Q: The target is a winged helix-turn-helix domain-containing protein from Cyanobacterium.

Target sequence: MARIKFIKSRGGLTTTERILQIIQENPKGLTLKSLKREINRPVSMLNICLKTLIQTKQIRVTVELNEDQIQKIYSCH

Starting nanobody, numbered sequentially: QVQLQESGGGLVQAGGSLRLSCAASGQTYSITDIGWFRQAPGKEREFVALIDWIIRLIYYADSVQGRFTISRDNAETTVYLQMNSLKPEDTAVYYCAALVRRDENSSSGKLYWGQGTQVTVSS

Predicted complex (target, then binder):
Amino acid sequence: MARIKFIKSRGGLTTTERILQIIQENPKGLTLKSLKREINRPVSMLNICLKTLIQTKQIRVTVELNEDQIQKIYSCH
Amino acid sequence: QVQLQESGGGLVQAGGSLRLSCAASGQTYSITDIGWFRQAPGKEREFVALIDWIIRLIYYADSVQGRFTISRDNAETTVYLQMNSLKPEDTAVYYCAALVRRDENSSSGKLYWGQGTQVTVSS
């Protein structure tokens, strides 16, 4: 018998693919805080997706010191 | 509260190597990021290398990529910066920094600094 199986992210994309799309749409880069505002997912899930994108070299990370905070800025190559 | 103590700085010829150490003590289980920054005279403090403790990734500034290696000991209370192929441009005070966040959802936290260790690379 057919089993109905659907859990779709926006536009049929996985969460990882949505994150990449959003980063591509923001060429100056995004922080995790900015990404959280765009995607209603737990920070732990966002971090897993970001790690995947970094390890597969689809995004890069710039680390900056800003007002006594470490900022990680995610951008495309 | 986290306390950081750097050691290992000194004077070295260009092309040489140094290994910096940062001993962390106090509430070290709360650290989410730890790494190294540096400040040359007349310049702003700049990023060198960082360990993201939560997702287990390491980041380097472009200027040190391939020459510097950040690592930690098995007890994970000491962080090292191995600096190879040193250049006069690497001359700076090197600071250990640790970021403590209350949880993964926090966008901010408290940044703790060591007192710094001088690295001087002569040409």

A: Every structure and effect on binding described here is computed, not measured.

Q: What do the nanobody substitutions R56->D, L57->A and N105->G do?

A: They are predicted to be tolerated, and the starting design remains the current lead. In CDR2, L57 lies against the target's K51, I54 and Q55, whereas alanine only grazes that I54. Positions 56 and 105 are peripheral before and after. Backbone hydrogen bonds to the target's K51 and Q69 also disappear, at no evident net cost.

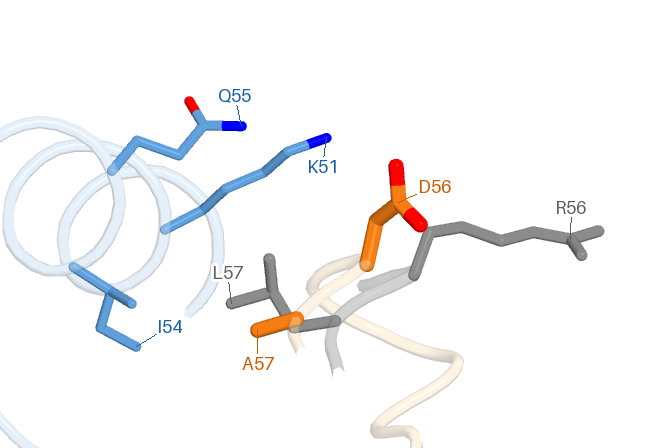
L57->A and R56->D beside the target's K51, I54 and Q55, with old side chains gray, new ones orange and target residues blue. These views use one predicted model apiece and draw its polar contacts as dashes; the text follows the consensus of the predictions, so the two can differ.

Q: And T32->I, W53->Y and R56->D?

A: This step scores above the start and becomes the current lead. Positions 32 and 53 make no lasting contact in either form, and D56, like the arginine, only skims the target's K51. Removing a positive charge near that lysine might help, but the contacts do not explain the gain.

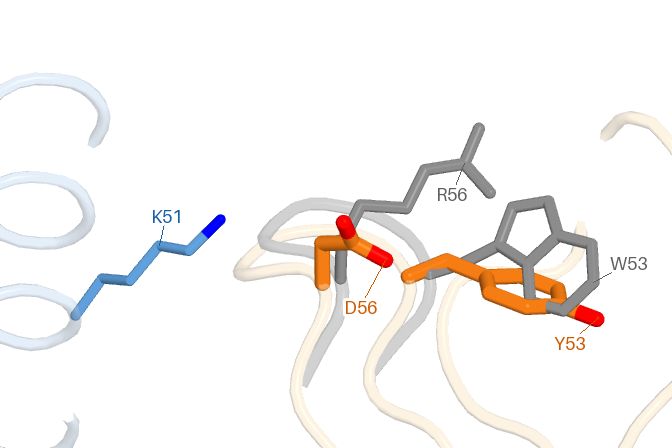
R56->D and W53->Y, shown with the target's K51.

Q: Next, L50->W, I55->N and S108->T?

A: The combination is predicted to be severely damaging. N55 keeps isoleucine's backbone hydrogen bond to the target's K51 but gives up its packing against N47 and K51. W50 reaches the target's V63 as well as I70, yet the binder's Y59 loses V63, possibly through crowding. T108 drops serine's faint contact with the target's Q69.

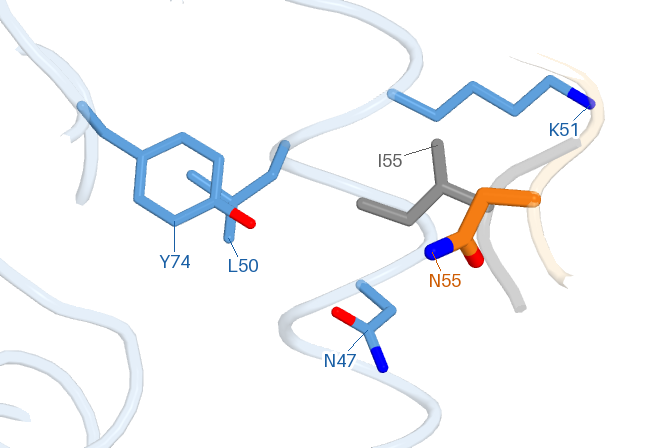
I55->N among the target's N47, L50, K51 and Y74.

Q: What about D52->E, I55->N and L57->E?

A: They score far below the current lead. E52 preserves aspartate's salt bridge to the target's K72, but N55 comes away from the target and E57 only brushes K51. Replacing both hydrophobic residues with polar ones probably leaves this target helix poorly covered.

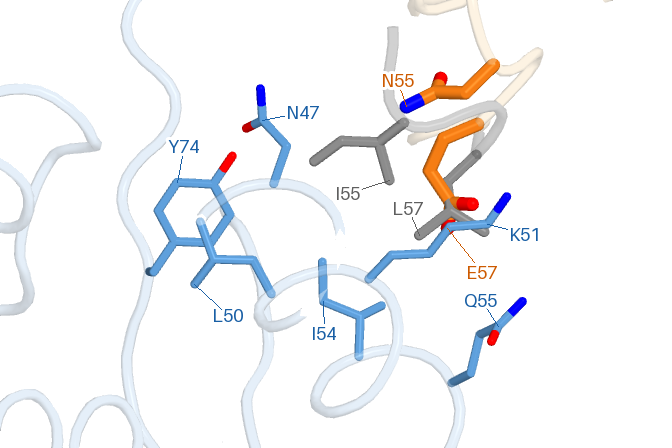
L57->E and I55->N, with the target's N47, K51, I54 and Q55.

Q: How do I55->L, L57->W and L111->I fare?

A: Together they are predicted to be damaging. L55 retains the target's N47 and the backbone bond to K51, but neither it nor W57 nestles against K51 as the old residues did. In CDR3, I111 keeps the target's I70 and trades D68 for Q69. The binder's D62 also loses a salt bridge to the target's R60, so no single cause stands out.

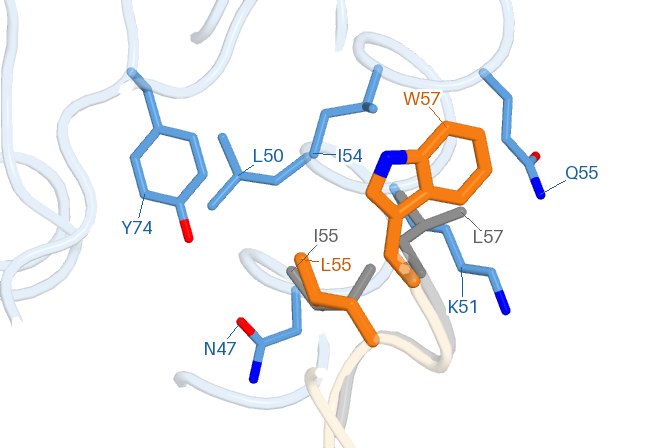
I55->L and L57->W near the target's N47, K51, I54 and Q55.

Q: What happens with I55->Q, L57->I and L111->I?

A: The design scores below the current lead. Q55 adds hydrogen bonds to the target's N47 and Y74 but stops resting on K51. I57 loses the target's Q55, and I111 adds Q69. New hydrogen bonds need not pay, since polar groups must shed water to form them.

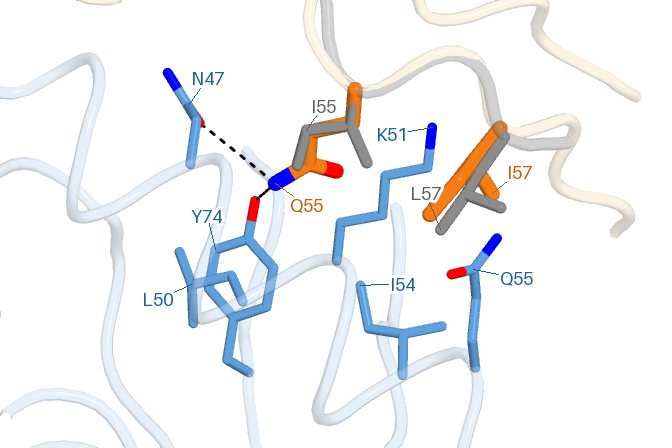
I55->Q and L57->I with the target's N47, K51, Q55 and Y74.

Q: And the binder's I54->T, I55->L and S108->R?

A: This set is predicted to be advantageous and becomes the current lead, keeping I32, Y53 and D56. Where serine hardly reached the target's Q69, R108 lies along it and hydrogen-bonds to the backbone of E67. Arginine's length and charge plausibly suit this acidic loop. T54 stays marginal, L55 holds the target's N47 and the K51 backbone bond, and the binder's L50 regains V63. R108 is the likeliest contributor, though it is not tested alone.

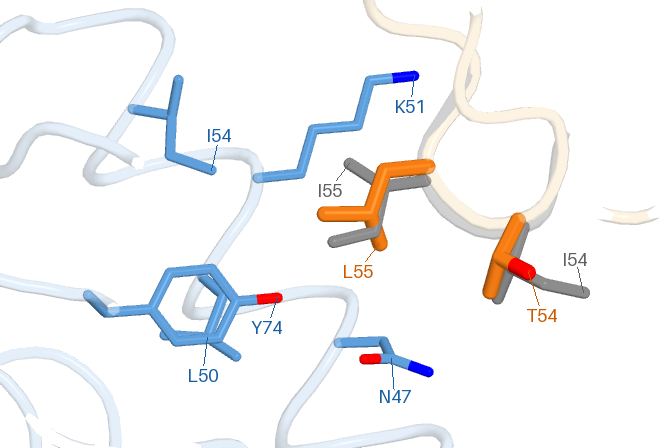
I55->L and I54->T beside the target's N47 and K51.

Q: What comes of D52->T, L57->F and Y59->I?

A: A heavily damaging effect is predicted. T52 touches the target's K72 but cannot pair with its charge, and I59 keeps V61 and V63 while losing tyrosine's contact with K72. F57 retains only the target's I54. A new salt bridge from D56 to the target's K51 apparently cannot offset the weaker hold on K72.

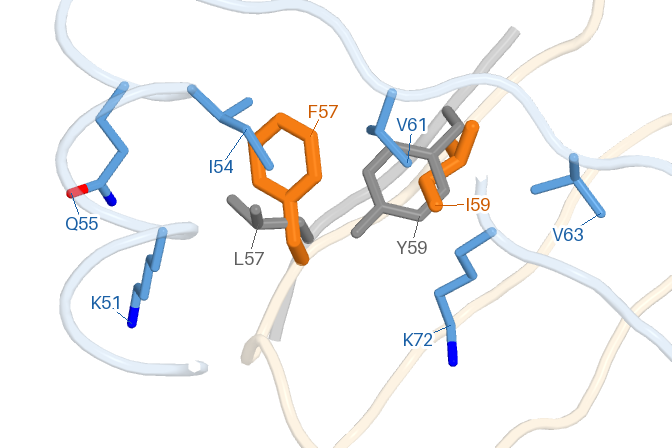
Y59->I and L57->F with the target's K51, I54, Q55, V61, V63 and K72.

Q: What of L57->A, L99->A and G109->Q?

A: They score level with the current lead, which stays. A57 leaves the target, and A99 keeps just a trace of leucine's contact with the target's I70. Q109 preserves glycine's backbone bond to Q69, settles against Q69 and I70, and hydrogen-bonds to the I70 backbone, perhaps compensating. With alanine tolerated at 57 in two settings, that leucine looks dispensable.

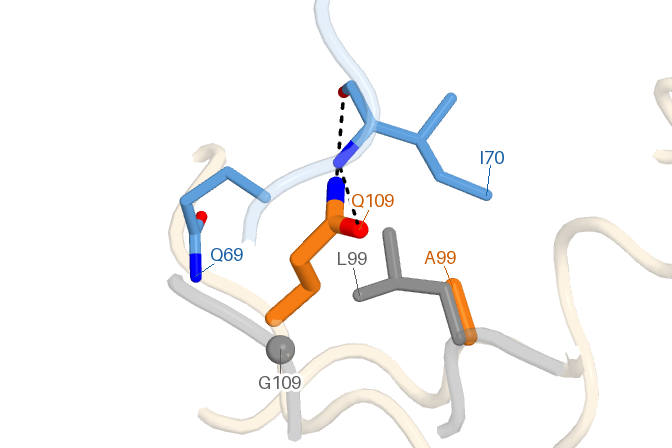
G109->Q and L99->A next to the target's Q69 and I70.

Q: How about D52->E, G109->D and L111->I?

A: These are predicted to be damaging. The salt bridge to the target's K72 and the backbone bond to Q69 survive, and I111 adds Q69. However, the binder's L50 loses the target's V63 and I70, and L57 loses the target's I54. D109 may also be unwelcome near the acidic E67 and D68.

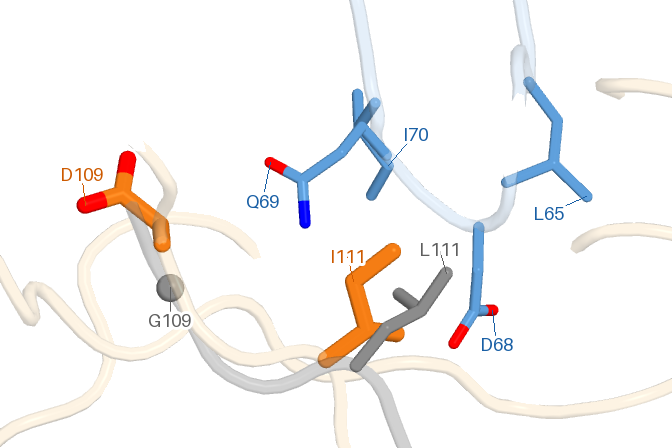
L111->I and G109->D with the target's L65, D68, Q69 and I70.

Q: Suppose the substitutions are L55->I, L57->I and R108->G?

A: That version scores below the current lead. The isoleucines keep the leucines' contacts, and I55 adds packing against the target's K51. Glycine, though, forfeits arginine's hold on the target's E67 and Q69, the most apparent cause, and the binder's L50 slips off V63.

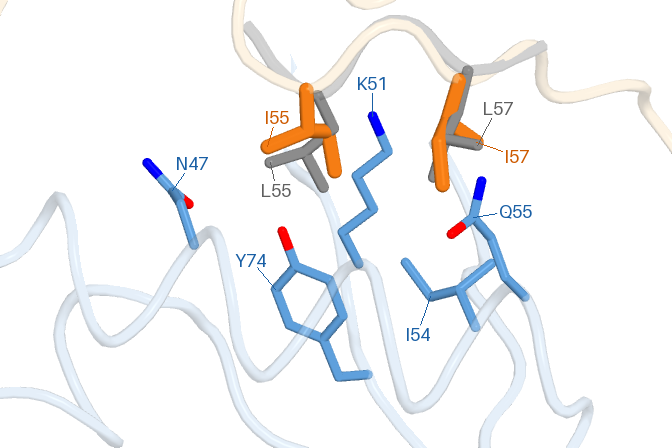
L55->I and L57->I against the target's N47, K51, I54 and Q55.

Q: And D33->H, D52->E and L55->R?

A: The prediction is that they are damaging. In CDR1, H33 contacts the target's I70 and K72, but a hydrogen bond replaces aspartate's salt bridge to K72. E52 keeps its bridge. R55 gains hydrogen bonds to the target's N47 and Y74 while bringing positive charge near K72, which probably disfavors binding.

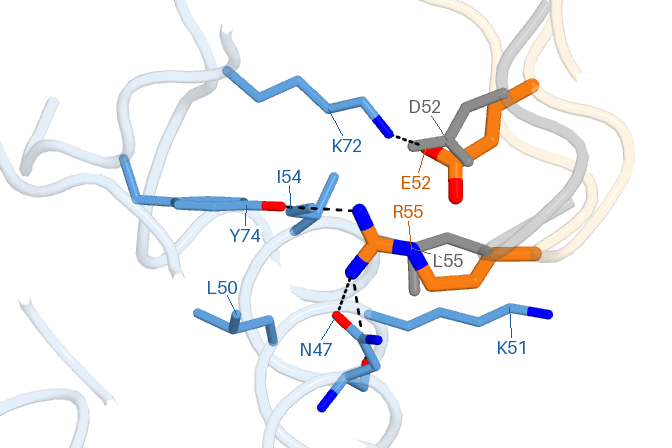
L55->R and D52->E with the target's N47, K51, K72 and Y74.

Q: What follows from D52->L, T54->G and L55->D?

A: The score falls far below the current lead's, and the nanobody shifts on the target. L52 cannot form aspartate's salt bridge and scarcely reaches the target's K72. G54 is out of contact, and D55 loses leucine's hold on N47 and K51. CDR2 seems to lose its charged and hydrophobic anchors together.

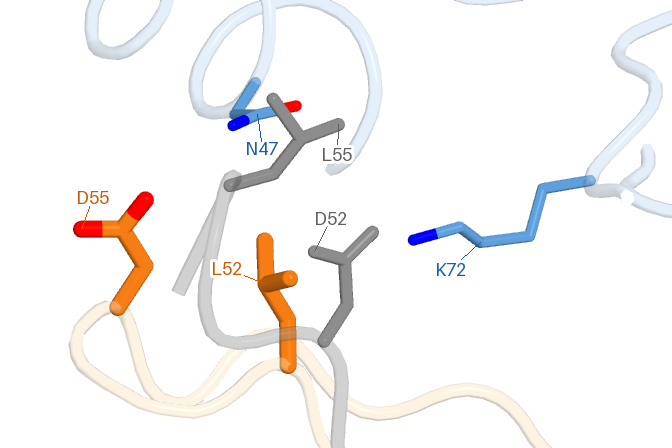
L55->D and D52->L with the target's N47 and K72, the old binder overlaid on the new pose.

Q: How do L57->W, R108->I and L111->A do?

A: They are predicted to be strongly damaging. I108 gives up the target's E67 and Q69, alanine only grazes the D68 and I70 that L111 covered, and G109 loses its backbone bond to Q69. CDR3 thus appears to release this part of the target. W57 also loses leucine's contact with the target's K51.

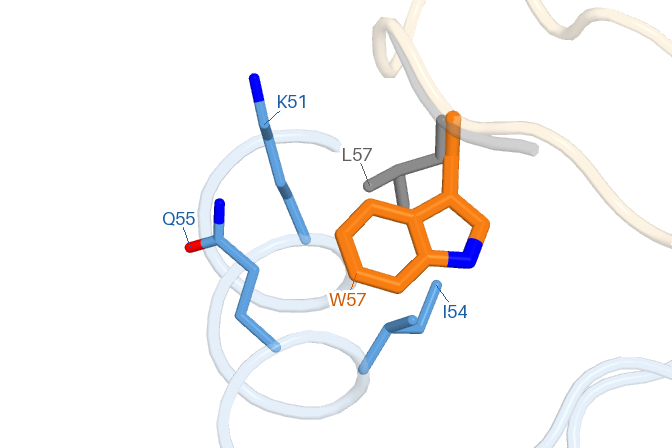
L57->W beside the target's K51, I54 and Q55.

Q: What about L50->S, L99->R and L111->F?

A: This step scores far below the current lead. Serine abandons most of leucine's contact with the target's V63 and I70. R99 leaves I70 and puts its charge near the target's K72, while F111 keeps I70 but exchanges D68 for Q69. An exposed hydrophobic patch and charge repulsion are both plausible costs.

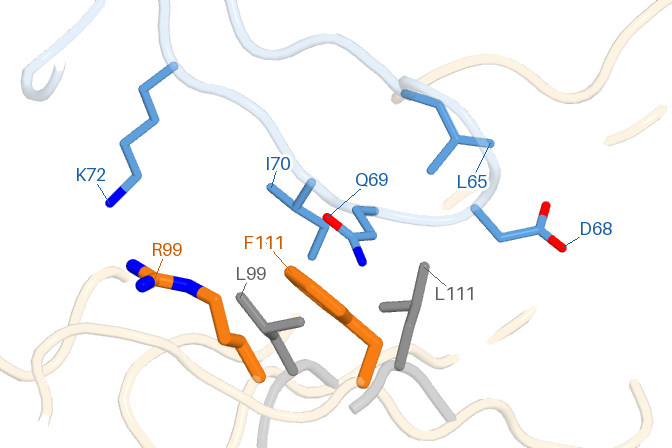
L111->F and L99->R around the target's D68, Q69, I70 and K72.

Q: And D33->L, L57->F and L111->A?

A: The trio is predicted to be very damaging. L33 touches the target's K72 without aspartate's salt bridge. A111 loses the target's I70, as does the binder's L50, and G109's bond to Q69 goes. F57 keeps leucine's partners, so the other two substitutions are likelier causes.

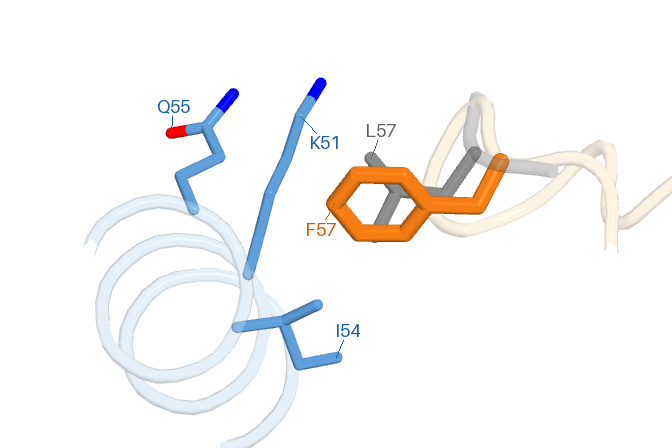
L57->F with the target's K51, I54 and Q55.

Q: What is the effect of D33->I, L50->F and D52->E?

A: They score far below the current lead. I33 parts from the target's K72, although E52 still pairs with it. F50 keeps the target's V63 and I70, but framework F37 loses I70 and G109 loses its bond to Q69. The missing charge and the bulkier ring may both contribute.

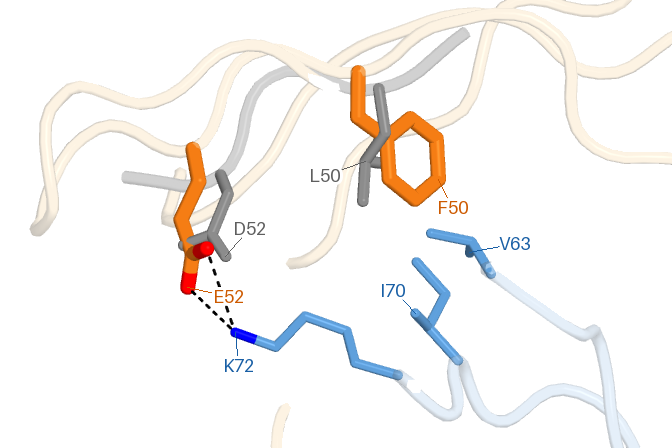
L50->F and D52->E with the target's V63, I70 and K72.

Q: And L55->T, L57->M and R108->L?

A: These are predicted to be highly damaging. T55 and M57 keep the leucines' partners on the target helix, while L108 loses the target's E67 and Q69. That supports a role for arginine, although the smaller, more polar threonine may share the cost.

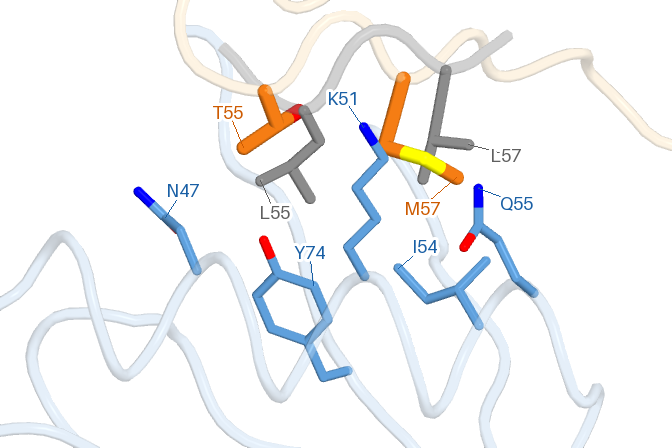
L57->M and L55->T near the target's N47, K51, I54 and Q55.

Q: Which design comes out best?

A: The one carrying T32->I, W53->Y, I54->T, I55->L, R56->D and S108->R. It scores far above the start, with a confidently predicted interface.

Final sequence: QVQLQESGGGLVQAGGSLRLSCAASGQTYSIIDIGWFRQAPGKEREFVALIDYTLDLIYYADSVQGRFTISRDNAETTVYLQMNSLKPEDTAVYYCAALVRRDENSSRGKLYWGQGTQVTVSS

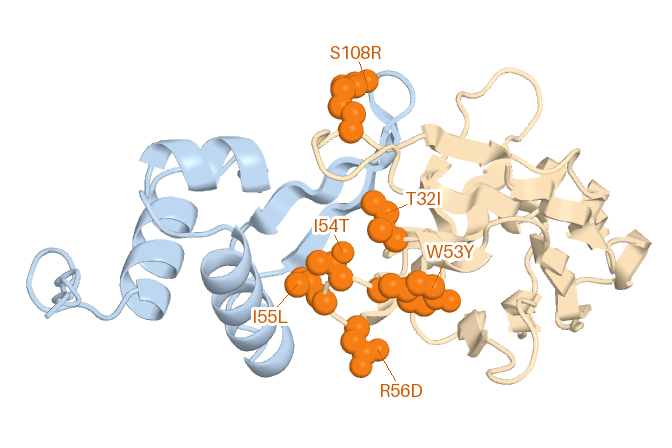
The final complex, with the target pale blue, the binder pale orange and side chains that differ from the start as orange spheres.

Q: What does this target want from a binder?

A: Substitutions come in groups, so each preference is an inference. The predictions favor aspartates at binder positions 33 and 52, pairing with the target's K72. They favor hydrophobic cover over the target's strand residues V61, V63, L65 and I70, supplied by L50, Y59, L99, L111 and framework F37, F47 and W113. Leucine or isoleucine suits position 55, against the target's N47 and K51, and arginine suits 108, reaching E67 and Q69. Position 57 tolerates alanine, as does 99 alongside Q109.

The predictions disfavor removing either aspartate, placing positive charge near the target's K72, putting polar residues at 55, shrinking or enlarging the leucines at 50 and 111, and replacing R108 with glycine or a hydrophobic residue.